# Fitting a minibinder to a helical surface of a YbaK/EbsC protein

A partly nonpolar surface edged with charges poses a double problem: a binder must cover the hydrophobic groups while keeping the charged ones paired or solvated. The site studied here, on a YbaK/EbsC family protein from *Companilactobacillus*, was of this kind. All structures and binding outcomes described here were computed, not measured.

Target sequence: MGDISEVNPYCTPVKNLLLFDKKREFYYLVLEPANVKLDFKKLAEQMNTSRSSLGFASDEQLASLLDTETGFVSPLILKSDLELKVLVNPDLLSELQLGFHAGSNTETAVINSWDLGLFLGKIGYYPILLKI

Starting minibinder: MKYTLEELMSLVEKVIYAIKRNAKNEPESEFLYEWGLEAIERFAKKNGFSPEEIEILKDYFIEEAKKYGIKIYQ

Computed backbone of the complex, before any changes:
Amino acid sequence: MGDISEVNPYCTPVKNLLLFDKKREFYYLVLEPANVKLDFKKLAEQMNTSRSSLGFASDEQLASLLDTETGFVSPLILKSDLELKVLVNPDLLSELQLGFHAGSNTETAVINSWDLGLFLGKIGYYPILLKI
Amino acid sequence: MKYTLEELMSLVEKVIYAIKRNAKNEPESEFLYEWGLEAIERFAKKNGFSPEEIEILKDYFIEEAKKYGIKIYQ
């Protein structure tokens, strides 16, 4: 029972993907609607990098960068001054209720898209809006 | 229709005021401006507002930004 929509059927579940570009040695945190598949080829084109250099961050990278585990990645645990870029699917910006896992599969943090932008800006992350 | 144009214009006012209160510098102000404008437009489209109404909202967003001295890079 890890499906946010089962806990709060009125929120939009957000998929949080930590990616690593091994050519540039740089991290991306991608936020998108849970029902959307990430198009790695399109992302690579927009970031002017190669598809083969992009992949999911390893469990070791998650622990090292975010001090967290797979399944608990979210923008809400970000600290300032991390070397990463946040990428946001702009389809999320139409939503008043975005759902994130809050440390268990039965707890959901819900915030509107505006408050997400305020939070990220406040801690120094200026997300790029990309439709991917 | 769940929302009126007047309600969205009021939301624009709240967003612009929040940018003024929260932005620490021009890069953050520019980010929040772009984020807010995109959010208003997409929210209006999702809720069935006409292209004319969306243009009114975008124009109002720009007017309110100018009122508070928020720098616009378009």

The 74-residue binder met the target mainly through two helices. Helix 1 lay against target W114 and L118, while helix 2 ran from target Y126, past L93, to the acidic D91 and E95. Each step mutated the parent sequence, meaning the best binder design up to that point.

## The interface helices and the N-terminus

E28D+R42K pushed predicted binding downward. Binder E28 had rested against target G121 and Y126, while R42 lay on target P90 and S94 and formed a salt bridge with D91. The variant could not be placed reliably. Both charges were conserved, suggesting that side-chain length or shape mattered at one or both positions.

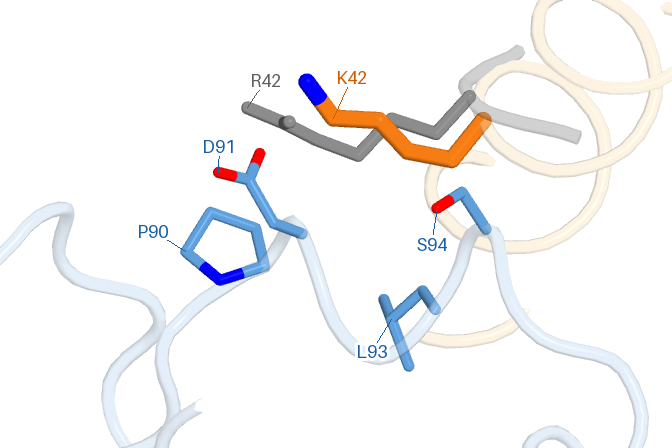
R42K beside target P90, D91, L93 and S94, with the old side chain gray, the new one orange and target residues blue. Each close-up shows one of several predicted models, with close polar atoms joined by dashes; the text goes by what most predictions agree on, which may be fewer bonds.

With A18E+E41V, predicted binding went up. Binder A18 had simply touched target W114; glutamate kept that contact and added a hydrogen bond, for which the indole NH is a natural donor. Position 41 made no consistent contact before or after. The new bond was thus a plausible explanation, although the mutations were never separated. Both entered the parent sequence.

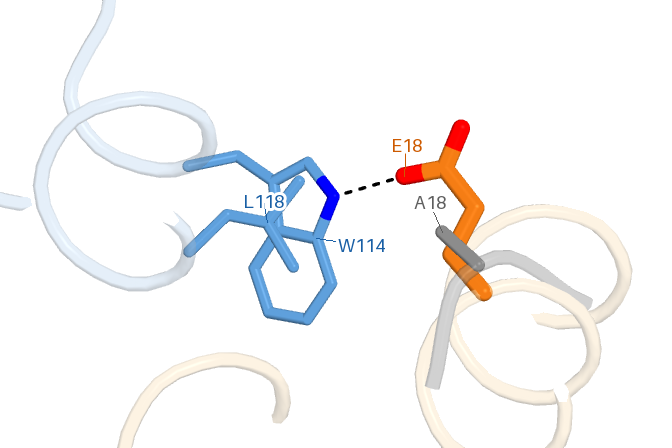
A18E beside target W114 and L118.

The Y3L variant, modelled with the target, appeared to bind more weakly. Leucine settled against target L96, which tyrosine had only grazed, so the local contact did not explain the decline. Changes around target W114 may have contributed: it gained contact with binder L11 and A39, but lost I19 and the hydrogen bond from E18.

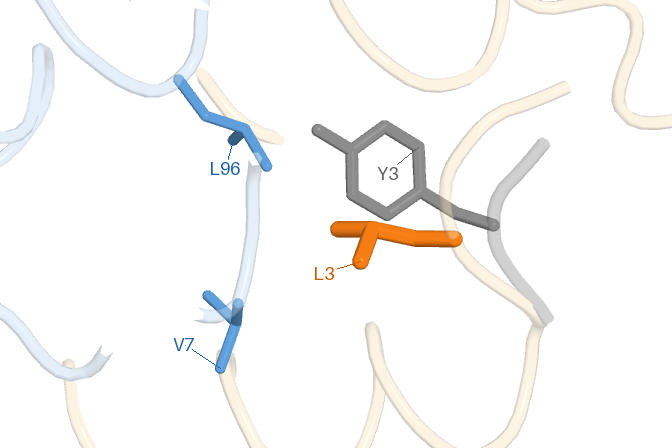
Y3L near target V7 and L96, with the old binder overlaid on the new pose.

## Around target G117 and L118

Owing to F31V, the modelled complex weakened. The binder's phenyl ring had covered target G117, G121, Y126 and P127, whereas valine made no lasting contact. Glycines leave a helix backbone exposed to a broad, flat side chain, and valine was probably too short to reach it.

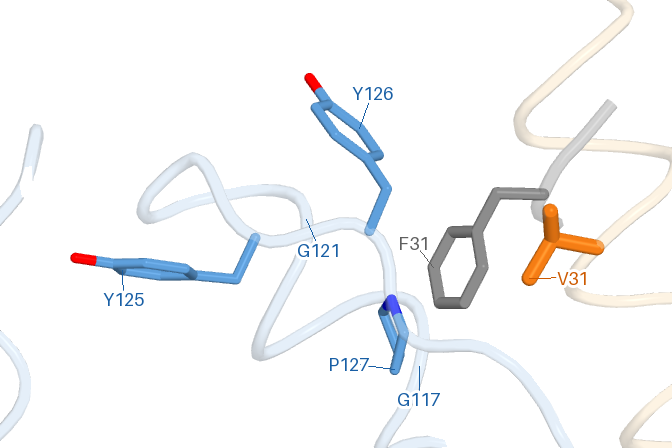
F31V opposite target G117, G121, Y125, Y126 and P127.

Adding E28V+W35L was predicted to make binding far weaker. Binder W35 had nestled among target V88, L93, W114, G117, P127 and L129, and hydrogen-bonded to the S113 backbone. Leucine can neither donate that side-chain bond nor fill the same volume. No reliable pose emerged, and the replacement of binder E28 may also have contributed.

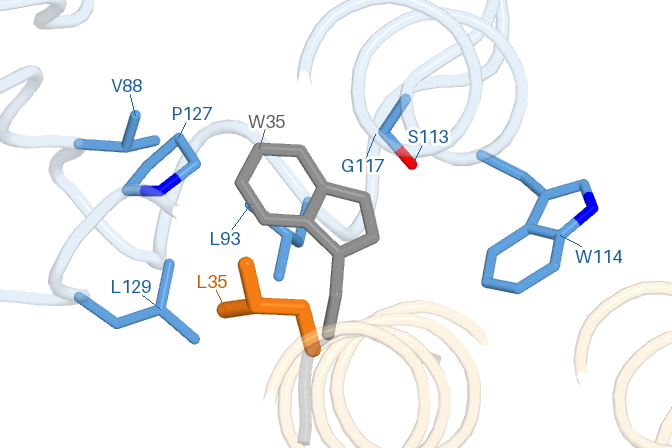
W35L overlaid on the earlier design's pose, among target V88, L93, S113, W114, G117, P127 and L129.

For N22V+L32K, binding was expected to be weaker than that of the parent sequence. Both original residues had touched target L118, and binder L32 also met target W114. In the shifted pose, V22 only brushed target K122, while K32 kept L118 but lost W114. Binder E28 also lost its contacts. A charge may have suited this nonpolar patch poorly, though that effect was not isolated.

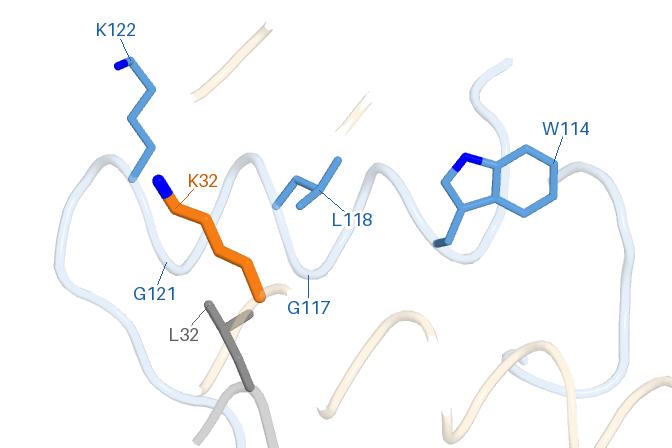
L32K beside target W114, G117, L118, G121 and K122.

## The edge at target D91

I19L+R42N drove predicted binding sharply downward. Binder I19 had leaned on target W114, and R42 had paired with target D91. Short, neutral asparagine cannot reproduce that salt bridge, and leucine branches differently from isoleucine. Without a dependable pose, neither explanation could be checked.

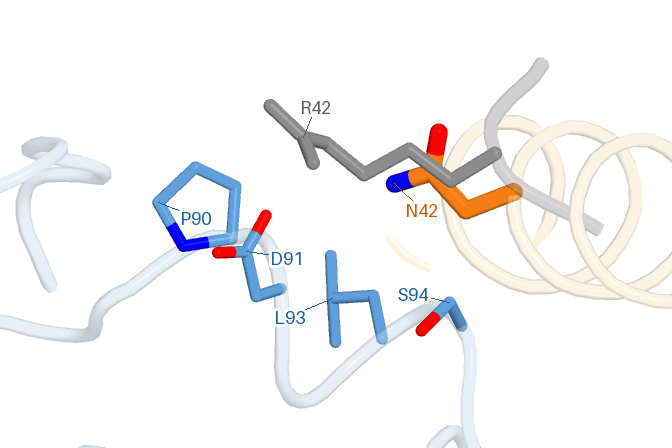
R42N near target P90, D91, L93 and S94.

With E34L+R42I, computed binding fell steeply, and the variant had no trustworthy placement. Binder E34 had made no regular contact with the target, so the loss of arginine's reach and charge was the likelier cause. An indirect effect of E34L remained possible.

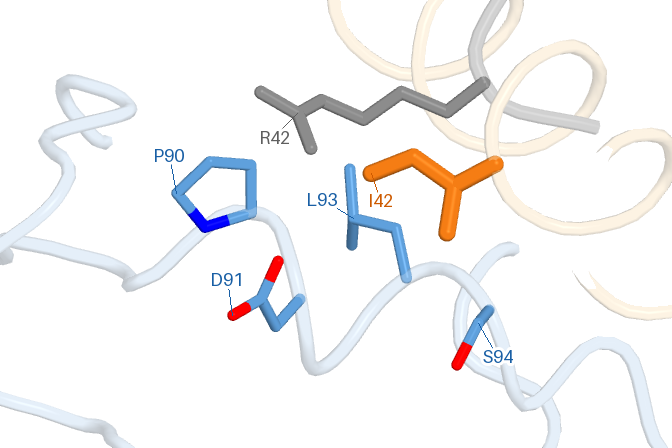
R42I near target P90, D91, L93 and S94.

## The binder's connecting loop and second helix

The modelled N25K variant seemed to bind about as well as the parent sequence and was not retained. Both asparagine and lysine merely skimmed target Y126 from the binder's loop, and the added charge found no apparent partner.

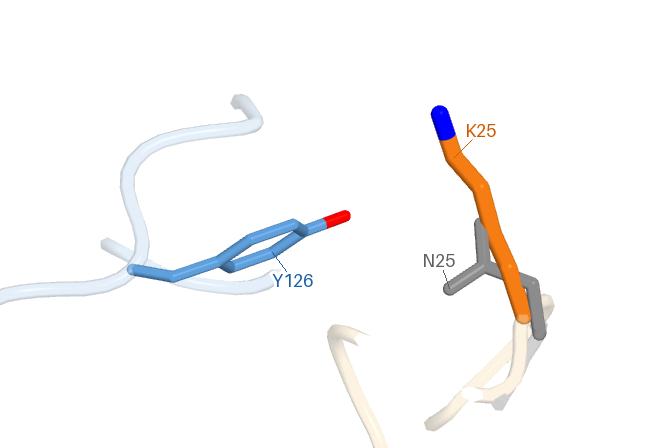
N25K beside target Y126.

As a result of L32V+G36L, the predicted complex weakened greatly. Binder L32 had covered target W114 and L118, with G36 just within reach of W114. Valine may have withdrawn useful packing, while leucine may have crowded the tryptophan where glycine had left room. The variant's pose was too uncertain to distinguish these possibilities.

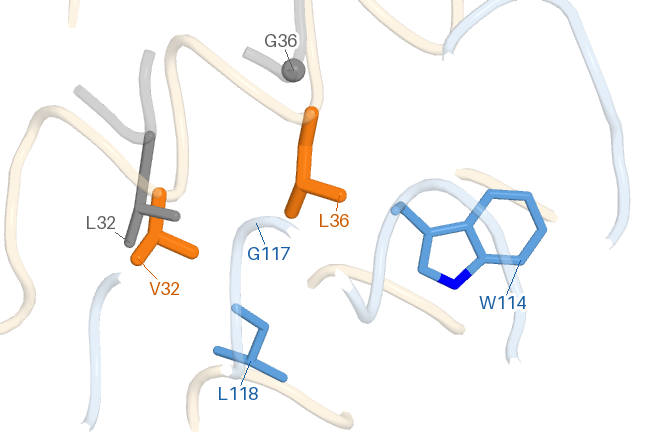
L32V+G36L opposite target W114, G117 and L118.

Introducing F43K was predicted to tighten binding. Phenylalanine had lain against target S94 and L96; lysine kept the S94 contact and hydrogen-bonded to the backbone of target L93. A flexible donor apparently suited this polar margin better than an aromatic ring, and the mutation was carried forward.

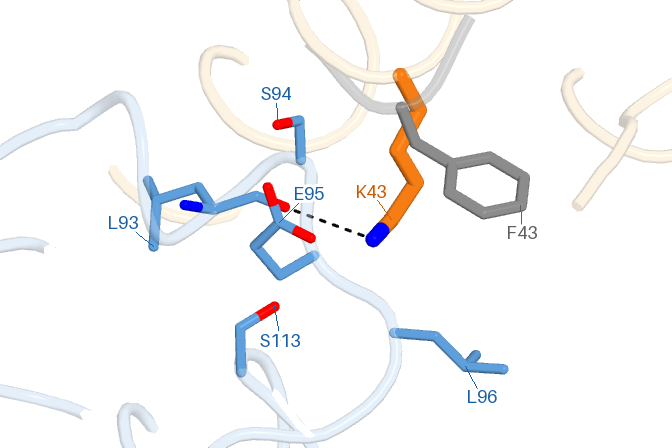
F43K near target L93, S94, E95, L96 and S113.

For E28Q, expected binding fell below that of the parent sequence. Glutamine still met target Y126 but lost G121, while binder Y3 gained contact with target L96. Because glutamate had formed no salt bridge here, reduced coverage of G121 offered a tentative explanation.

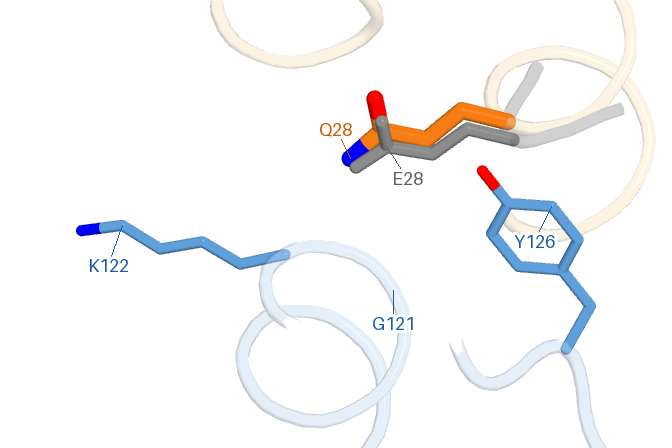
E28Q beside target G121, K122 and Y126.

A39I moved predicted binding upward. Alanine had reached only target L93, whereas isoleucine also met S113 and W114, probably filling spare room with nonpolar bulk. The gain came even though binder K43 lost both its hydrogen bond and its contact with target S94. A39I joined the parent sequence.

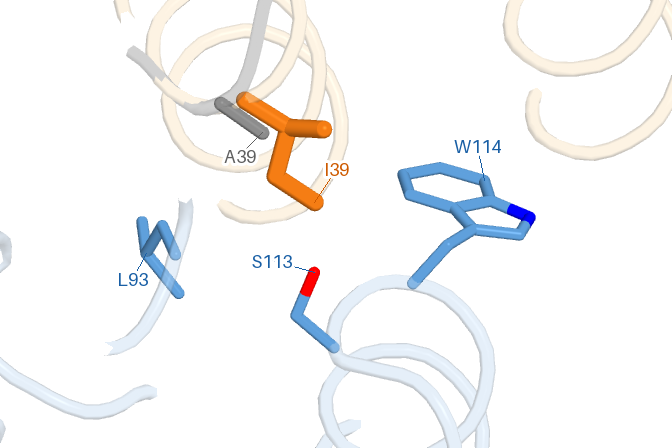
A39I among target L93, S113 and W114.

## The flanks at target K122 and E95

With K24E+P27E, modelled binding went down. Binder K24 had donated a hydrogen bond to the backbone of target K122, which a glutamate side chain could not replace, and E24 made no stable contact. Position 27 touched target Y126 before and after. The missing bond was a reasonable suspect, but removing proline could also have altered the start of helix 2.

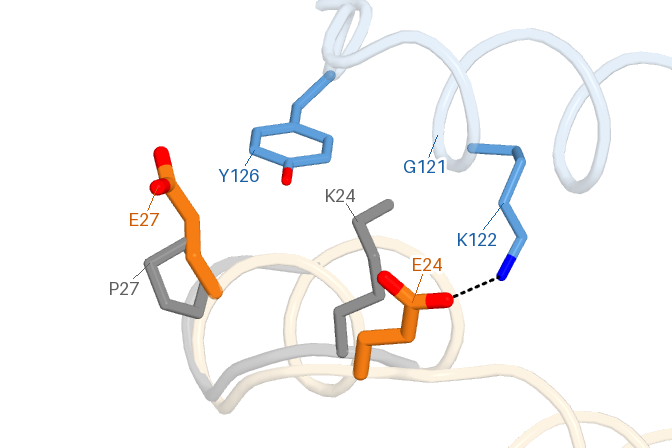
K24E+P27E near target G121, K122 and Y126.

The E38K+R42N variant appeared, in the modelled complex, to be a far weaker binder. Position 38 kept its contacts with target P90, L93 and L129. Binder N42 retained only target S94, losing the D91 salt bridge and both the packing and the backbone hydrogen bond at P90. A new bond from binder K46 to the target's S94 backbone evidently did not compensate. This step again implicated arginine, though the charge reversal at position 38 confounded the comparison.

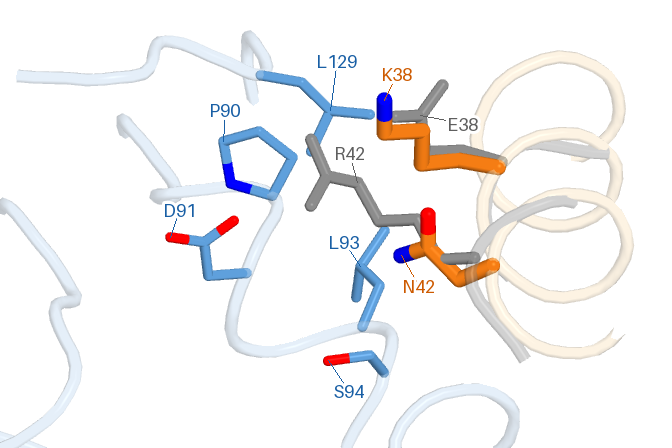
E38K+R42N beside target P90, D91, L93, S94 and L129.

Through N22E+E28M, the computed complex strengthened. Binder E22 preserved the contact with target L118 and added packing and a salt bridge to K122. Binder M28 maintained contact with target G121 and Y126 and also reached K122. Lysine offers both a charged tip and a hydrocarbon stem, so the two mutations may have complemented each other. Both were kept.

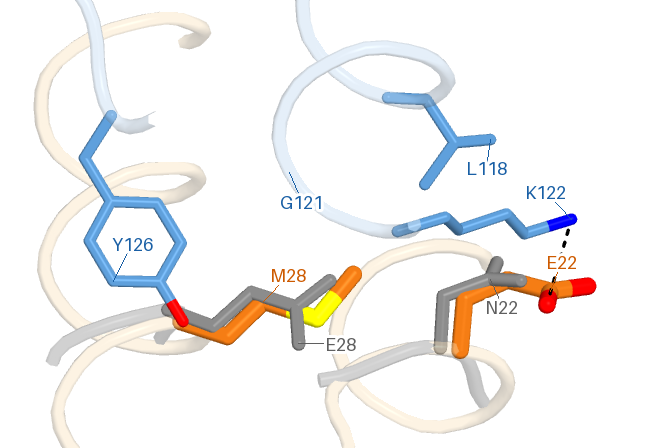
N22E+E28M beside target L118, G121, K122 and Y126.

Adding E38V+K46E was expected to weaken binding greatly. Valine preserved the contacts with target L93 and L129. Binder E46 still touched target S94 but lost lysine's salt bridge to E95. An acid facing this acidic flank was a plausible cause, although valine's low helix propensity could also have mattered.

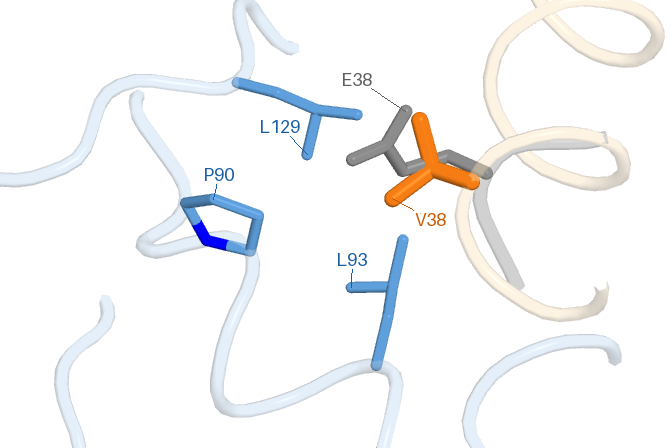
E38V near target P90, L93 and L129.

For E22R, predicted binding was weaker than that of the parent sequence. Arginine stayed against target L118, but the salt bridge to K122 gave way to neighbouring positive charges. Binder E18 also lost its hydrogen bond to target W114. This single mutation supported the inference that charge complementarity mattered at position 22.

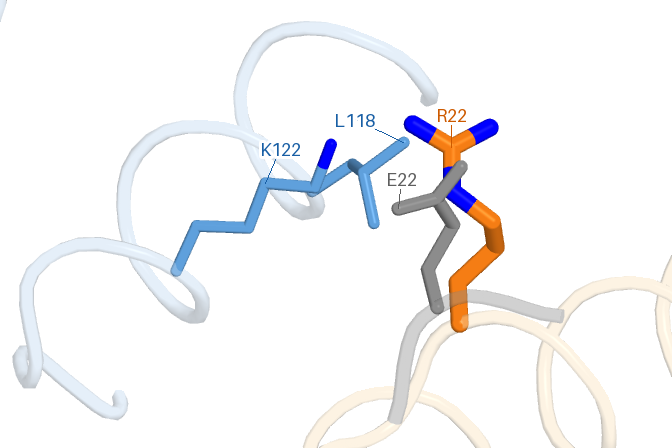
E22R beside target L118 and K122.

## The interface as a whole

The best design carried A18E+N22E+E28M+A39I+E41V+F43K. It was predicted to bind far better than the starting design, with a confidently modelled interface.

Final sequence: MKYTLEELMSLVEKVIYEIKREAKNEPMSEFLYEWGLEIIVRKAKKNGFSPEEIEILKDYFIEEAKKYGIKIYQ

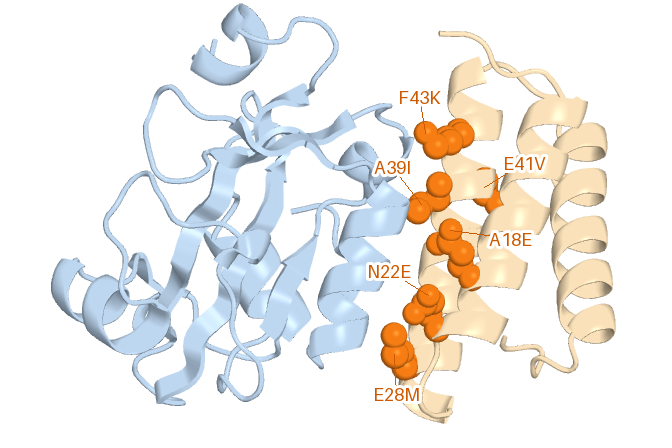
The final complex, with the target pale blue, the binder pale orange and side chains that differ from the start shown as orange spheres.

The predictions favored a nonpolar core on binder helix 2: an aromatic F31 over target G117 and G121, W35 bonded to the target's S113 backbone, and aliphatic L32 and I39 against target W114. From helix 1, V15 and I19 flanked that tryptophan while E18 accepted its hydrogen bond. Of these preferences, only those at positions 31 and 39 were tested singly.

Around the core, the favored design paired binder E22 with target K122, R42 with target D91, and K46 with target E95, while M28 lay across target G121, K122 and Y126. Lysine was preferred to phenylalanine at binder position 43, although its contacts did not persist. The predictions argued against shrinking the core aromatics, putting charge at position 32 or bulk at 36, replacing R42 even with lysine, removing the donor at K24, and facing a charged target residue with a like charge. Most of these cautions rested on paired mutations and remained inferences.